# Reading substitutions in a minibinder against a DUF4873 protein

The target was a DUF4873 domain-containing protein from Mycobacteriales: MSTPADDAHFHDDPHEESDYIGPATIIVRGTEIEVDVELRGYREPIDGIFRWIGRAQPNAELAEIVGDLQRMPAVIRTPHSSREGHVGDVDFWGRYRVIGKSTPPFKVATELADVEAAE

The starting binder had 67 residues: SRRAVREAEEFMRLKGVRNIMQDRELFEEFIEFMRRDKPQYYPNLTEREADEILFDFEVEFYPRYFN

Here is the predicted structure of the unmutated complex.
């Protein structure tokens, strides 16, 4: 059993809550790849565009197709919805960056009709 | 936190890089930068904490650095 406390040496956890953590299908070049993702969105104040960015856990099939590319068109599908975006920029852990604009493939925190979803 | 994200921005500008996590050496340099230059807040910053800081940074600064 791993525990986050083993790595926690910081007085105040700087962690921001992700908007979605869970399974997804990334569709690249016609291939559907099952992978876990962590996604977070924000609305850019300057242009008003909602953007979303995240990480796909290491996956050999994804790495075979995307390789070291900076950006490859993709569809990101979650249990909530499917949205077009891009995948690329693998890190040294083997995780791919996922990016997109406008409607995200996850529920934005506006269901309570109280505060804005983010900033 | 906003402080941590601002430090990541400073580091990225100092190194002139697009992605701190593409390279393990660069990622380790970031951790040492945080530990050395901001010991009041990050004296024992872990890799997990650094990873979370950099994810927060990417989310906030995506249009500037990844577009």
């Amino acid at each position: 059993m791993s525990t986050p406390a083993d790595d926690a040496h910081f007085h105040d956890d700087p962690h921001e809550e992700s908007d979605y953590i869970g399974p997804a299908t990334i569709i690249v070049r016609g291939t559907e790849i099952e992978v876990d993702v962590e996604l977070r969105g924000y609305r850019e104040p300057i242009d008003g565009i909602f953007r979303w960015i995240g990480r796909a856990q290491p996956n050999a099939e994804l790495a075979e197709i995307v390789g070291d590319l900076q950006r490859m068109p993709a569809v990101i599908r979650t249990p909530h919805s499917s949205r077009e975006g891009h995948v690329g920029d693998v890190d040294f852990w083997g995780r791919y960056r996922v990016i997109g604009k406008s409607t995200p493939p996850f529920k934005v925190a506006t269901e309570l009709a109280d505060v804005e979803a983010a900033e | 936190s906003r402080r941590a994200v601002r430090e990541a921005e400073e580091f990225m500008r100092l190194k002139g890089v697009r992605n701190i996590m593409q390279d393990r050496e660069l990622f380790e340099e970031f951790i040492e930068f945080m530990r050395r230059d901001k010991p009041q807040y990050y004296p024992n910053l872990t890799e997990r904490e650094a990873d979370e800081i950099l994810f927060d940074f990417e989310v906030e600064f995506y249009p500037r650095y990844f577009n």

The site combined a surface of strands, bearing target R40, R51, I53, R55 and R97, with a loop running through D89 to R95. The binder laid its third helix across the strands, while its M21, R24 and F27 met target F92 in the loop. Every structure and outcome here came from prediction, and nothing was measured at the bench.

## N19→F

The modelled interface improved with N19→F. The asparagine, in a binder loop, had only grazed target D89 and R97, whereas phenylalanine lay against D89, V90 and D91. The broad ring probably covered this loop better than a small amide could. Although binder M21 lost its contact with target R55, the mutant became the working design.

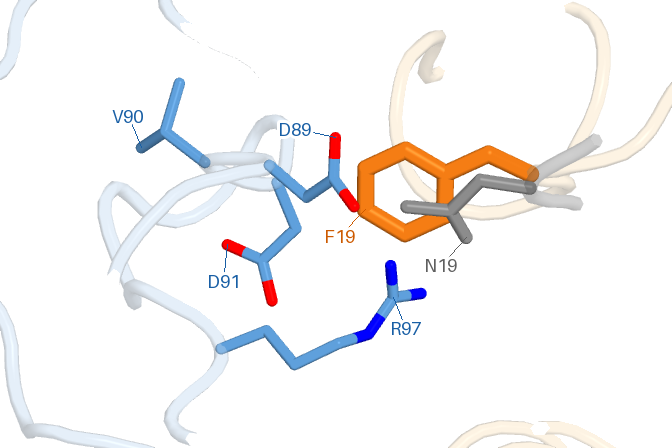
N19→F beside target D89, V90, D91 and R97, with the old side chain gray, the new one orange and target residues blue. Dashes in these pictures mark polar contacts in a single prediction; the discussion ignores those that don't recur across predictions.

## S1→K

Predicted affinity fell with S1→K. The N-terminal serine had touched target D13 and P14 and hydrogen-bonded to D13 through the backbone. Lysine held no lasting contact, despite a charge that might have suited the aspartate, so we kept serine.

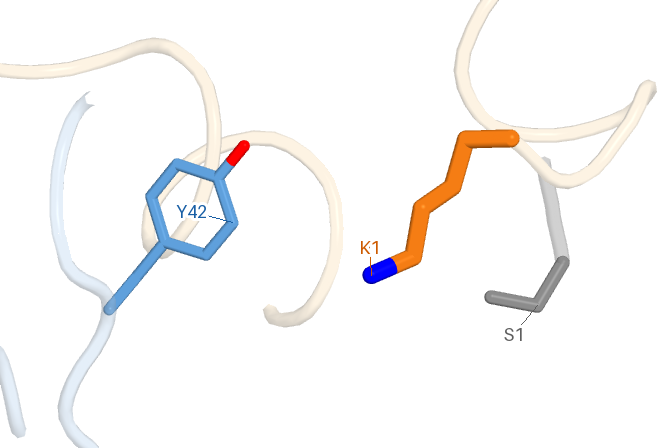
S1→K, with the old binder overlaid on the new pose and target Y42 drawn.

## V59→F

V59→F, in the third helix, was predicted to be deleterious. Valine had nestled among target R40, Y42 and I53. Phenylalanine reached G41 and R51 but left R40, and binder Y62 lost I53. The ring may have been too bulky here, and a new backbone hydrogen bond from binder F66 to target R71 did not compensate. Valine stayed.

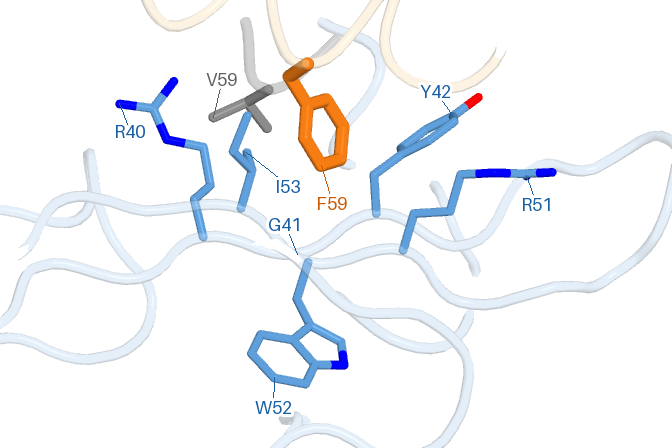
V59→F among target R40, G41, Y42, R51, W52 and I53.

## Y42→F

Changing the binder's own Y42 to phenylalanine was predicted to be neutral. This loop position had no persistent target contact with or without its hydroxyl, and tyrosine remained.

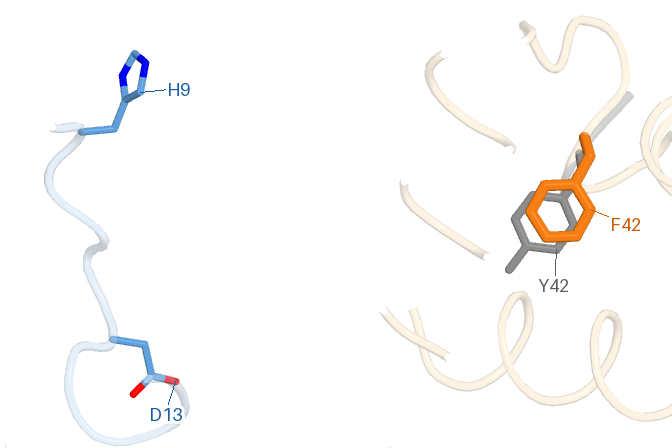
Binder Y42→F, shown with target H9 and D13.

## M21→L

The modelled interaction got stronger with M21→L. Both loop residues touched target F92 and formed a backbone-to-backbone hydrogen bond with it, but leucine also reached W93. Its branched, nonpolar end plausibly fitted this aromatic pair better. L21 joined F19 in the working design.

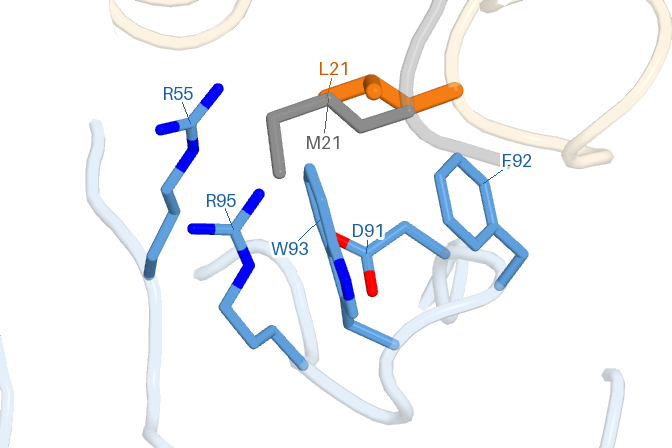
M21→L near target R55, D91, F92, W93 and R95.

## R24→K

R24→K, in the second helix, left predicted affinity essentially unchanged. Both side chains rested against target F92, suggesting that either long, basic residue could serve. We retained arginine.

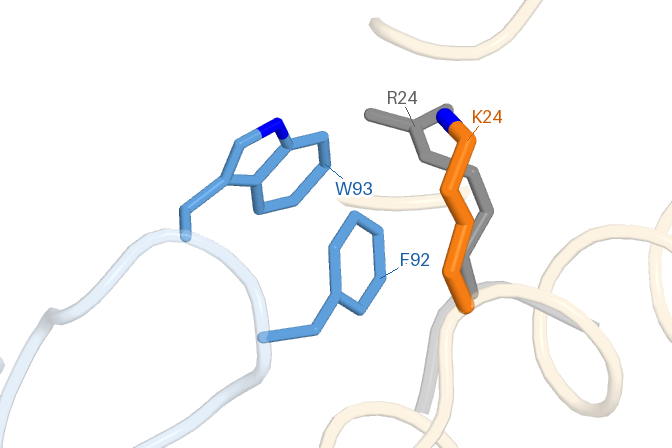
R24→K beside target F92 and W93.

## F55→N

With F55→N, the modelled interface deteriorated. From the third helix, phenylalanine had spread over target E38, R40, G54 and R55, while asparagine merely brushed R40, R55 and R95. The binder shifted, target R55 traded its salt bridge with binder D51 for one with E58, and binder E52 approached the like-charged target E16. A small polar group probably could not replace the nonpolar cover, and F55 stayed.

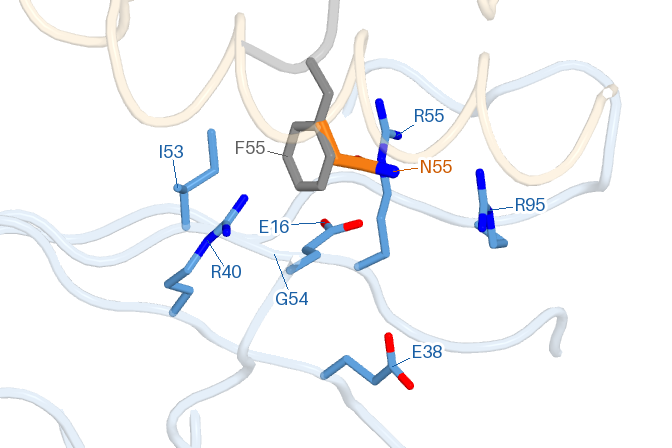
F55→N with target E16, E38, R40, I53, G54, R55 and R95.

## P63→D

Predicted affinity rose with P63→D. Proline in the third helix had simply touched target R51, whereas aspartate formed a salt bridge with it, albeit near the negative E44. Binder F55 and F66 also gained contact with target I53, and Y62 with K101. Both the charge pairing and the removal of a helical proline may have helped. We carried D63 forward alongside F19 and L21.

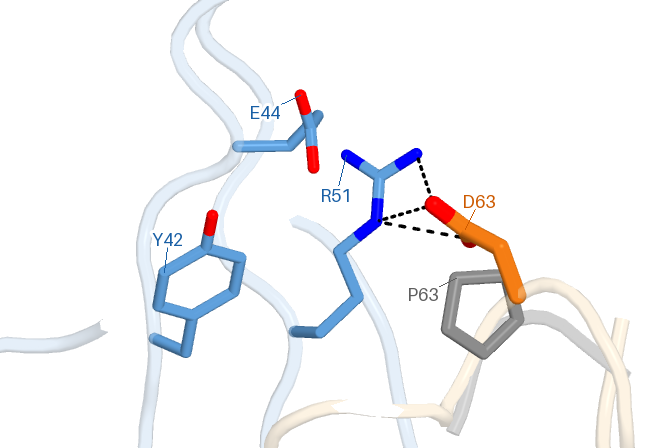
P63→D near target Y42, E44 and R51.

## N67→W

At the C-terminus, N67→W was predicted to be neutral. Asparagine had hydrogen-bonded to target K101, and tryptophan instead lay across R71, I99, G100 and K101. Losses elsewhere may have offset that wider footprint, as binder F19 left target R97, F55 left I53, and D51 lost its backbone hydrogen bond to R55. The working design kept N67.

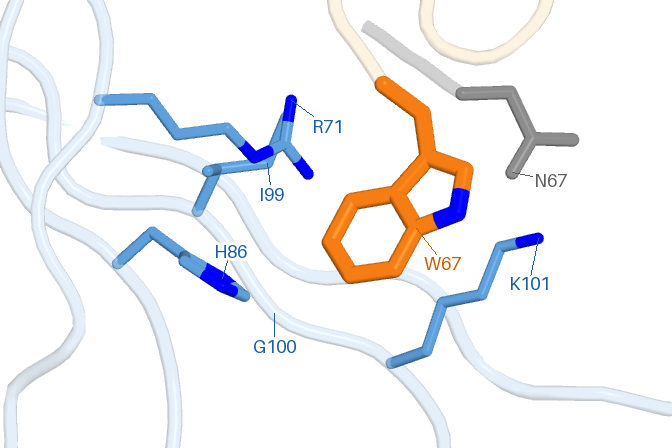
N67→W with target R71, H86, I99, G100 and K101.

## Y62→S

The modelled interaction was about as strong after Y62→S, in the third helix. Tyrosine had contacted target R51, I53, I99 and K101 and hydrogen-bonded to the G100 backbone; serine kept only R51 and I53. The binder moved, losing the salt bridge from its D63 to target R51 but gaining one from its R18 to target D89. That rearrangement may have masked the loss of the ring. Tyrosine was retained.

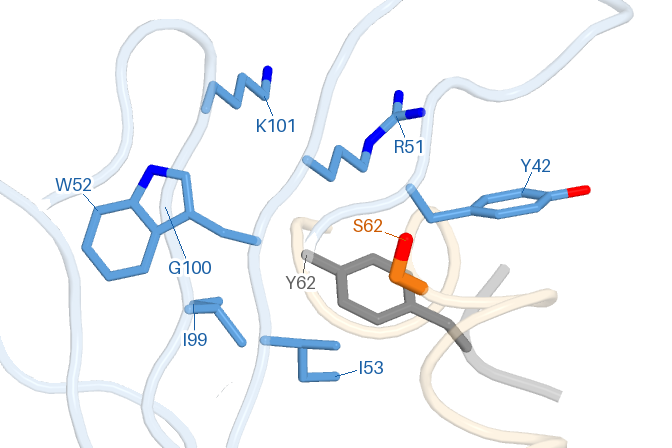
Y62→S with target Y42, R51, W52, I53, I99, G100 and K101.

## R2→Q

R2→Q made no appreciable difference to predicted affinity. Neither residue at this first-helix position engaged the target consistently, and R2 stayed.

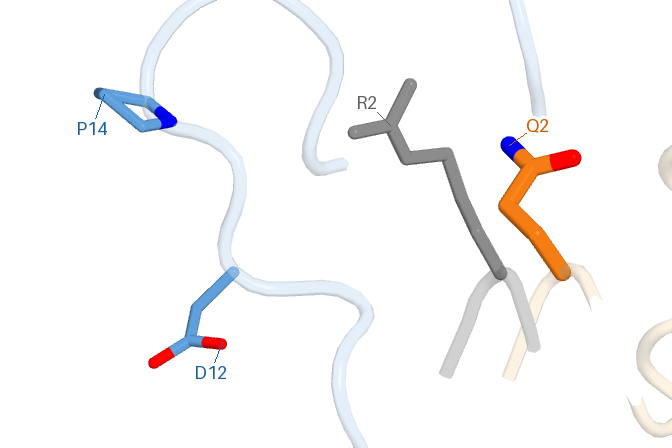
R2→Q, shown with target D12 and P14.

## L21→I

The modelled interaction got weaker with L21→I. Isoleucine preserved the backbone hydrogen bond to target F92, but touched D91 and F92 in place of W93. The binder shifted, and its D51 and Y62 lost their hydrogen bonds involving the backbone, to target R55 and G100 respectively. Branching nearer the main chain may have spoiled the fit, so leucine remained.

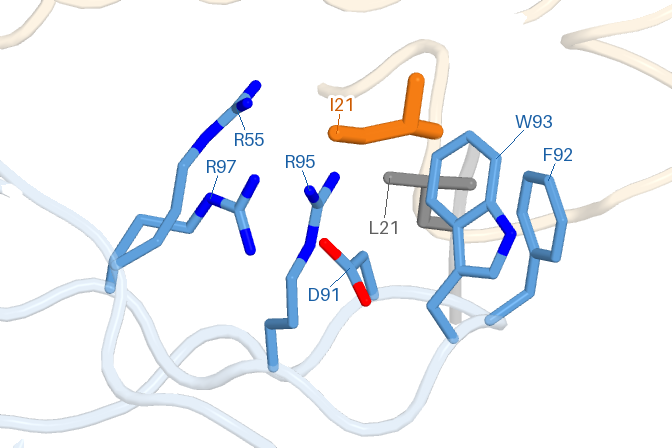
L21→I near target R55, D91, F92, W93, R95 and R97.

## F19→K

Predicted affinity fell sharply with F19→K. In the working design, the ring covered target D89, V90, D91 and R97. Lysine held none of them, even with two aspartates on offer. The binder moved, bringing its R18 against target D89 and the like-charged R97. Positive charge was apparently no replacement for the ring, which we kept.

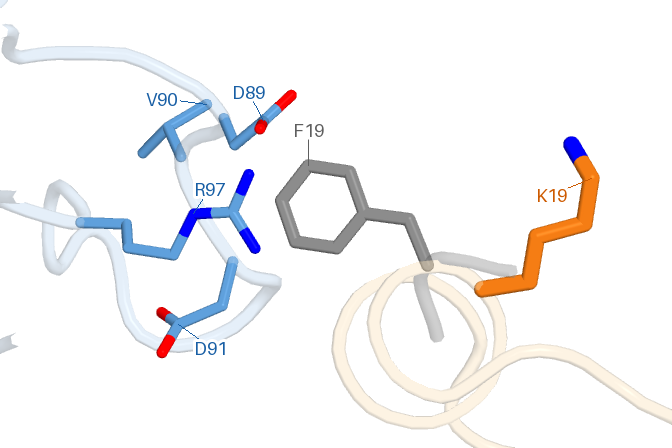
F19→K beside target D89, V90, D91 and R97.

## F55→L

The modelled interface held steady with F55→L. Leucine gave up target G54 but kept E38, R40, I53 and R55, while binder V59 gained G41. Set beside the asparagine mutant, this suggested that position 55 needed nonpolar bulk, not necessarily a ring. F55 remained in the working design.

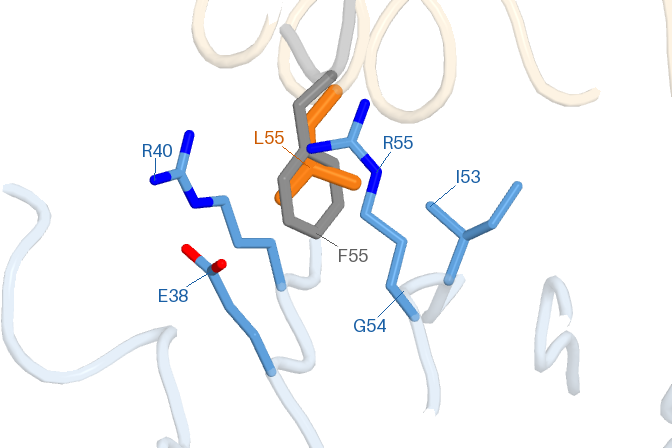
F55→L among target E38, R40, I53, G54 and R55.

## F19→E

F19→E was predicted to be strongly deleterious. Glutamate lost the ring's steady contacts with target D89, V90, D91 and R97, and the binder again shifted. Repulsion from the aspartates could have contributed, but lysine had fared badly too, so lost nonpolar packing was the likelier common cause. We kept F19.

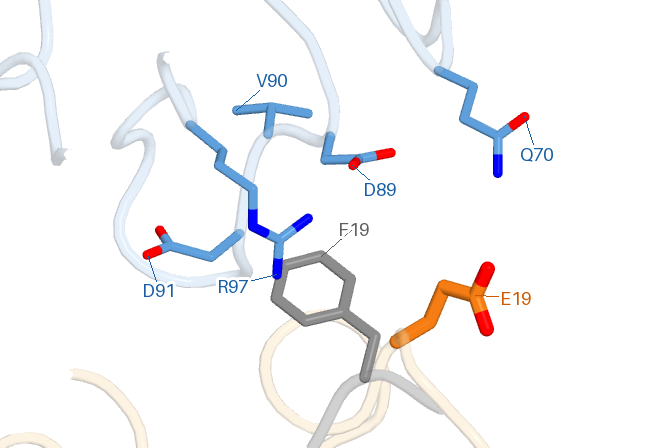
F19→E with target Q70, D89, V90, D91 and R97.

## L21→M

Restoring methionine with L21→M weakened the modelled interaction. Local contacts did not explain this, since methionine kept the backbone hydrogen bond to target F92 and touched both F92 and W93. Farther away, binder Y62 gained target R97 but lost R51, K101 and its hydrogen bond to G100. The outcome agreed with the earlier preference for leucine, which stayed.

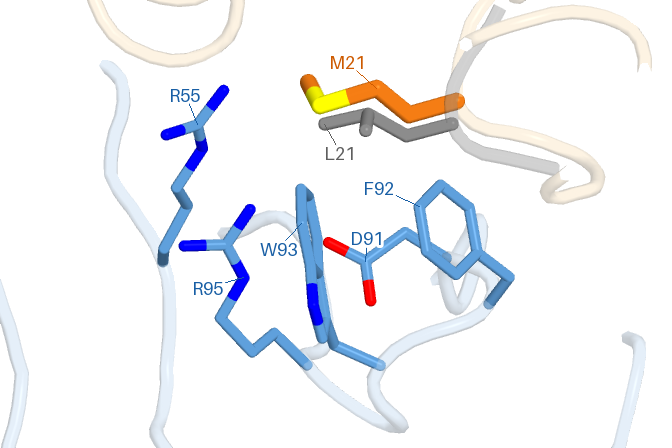
L21→M near target R55, D91, F92, W93 and R95.

## What the target wanted

The best design was N19→F/M21→L/P63→D, with a confidently modelled interface and much higher predicted affinity than the start: SRRAVREAEEFMRLKGVRFILQDRELFEEFIEFMRRDKPQYYPNLTEREADEILFDFEVEFYDRYFN

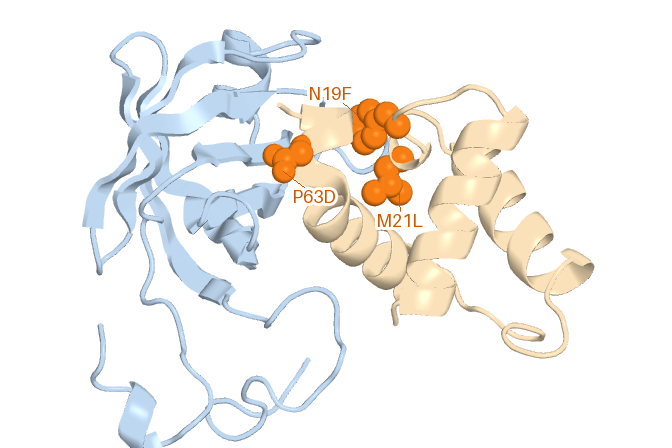
The final complex, with the target pale blue, the binder pale orange and side chains that differ from the start as orange spheres.

At the target's loop, the predictions favored phenylalanine at binder position 19, covering D89 to D91, and leucine at 21, touching W93 and hydrogen-bonded through its backbone to F92. Across the strands, they favored a large nonpolar residue at 55, compact valine at 59, and aspartate at 63 facing target R51. Binder D51, E52, D56 and E58 also formed salt bridges with target arginines, though none was varied.

Binder positions 2, 24, 42, 62 and 67 tolerated the substitutions tried. The changes to avoid, by these predictions, were either charge at 19, isoleucine or methionine at 21, a small polar residue at 55, a bulky ring at 59, and lysine in place of the N-terminal serine.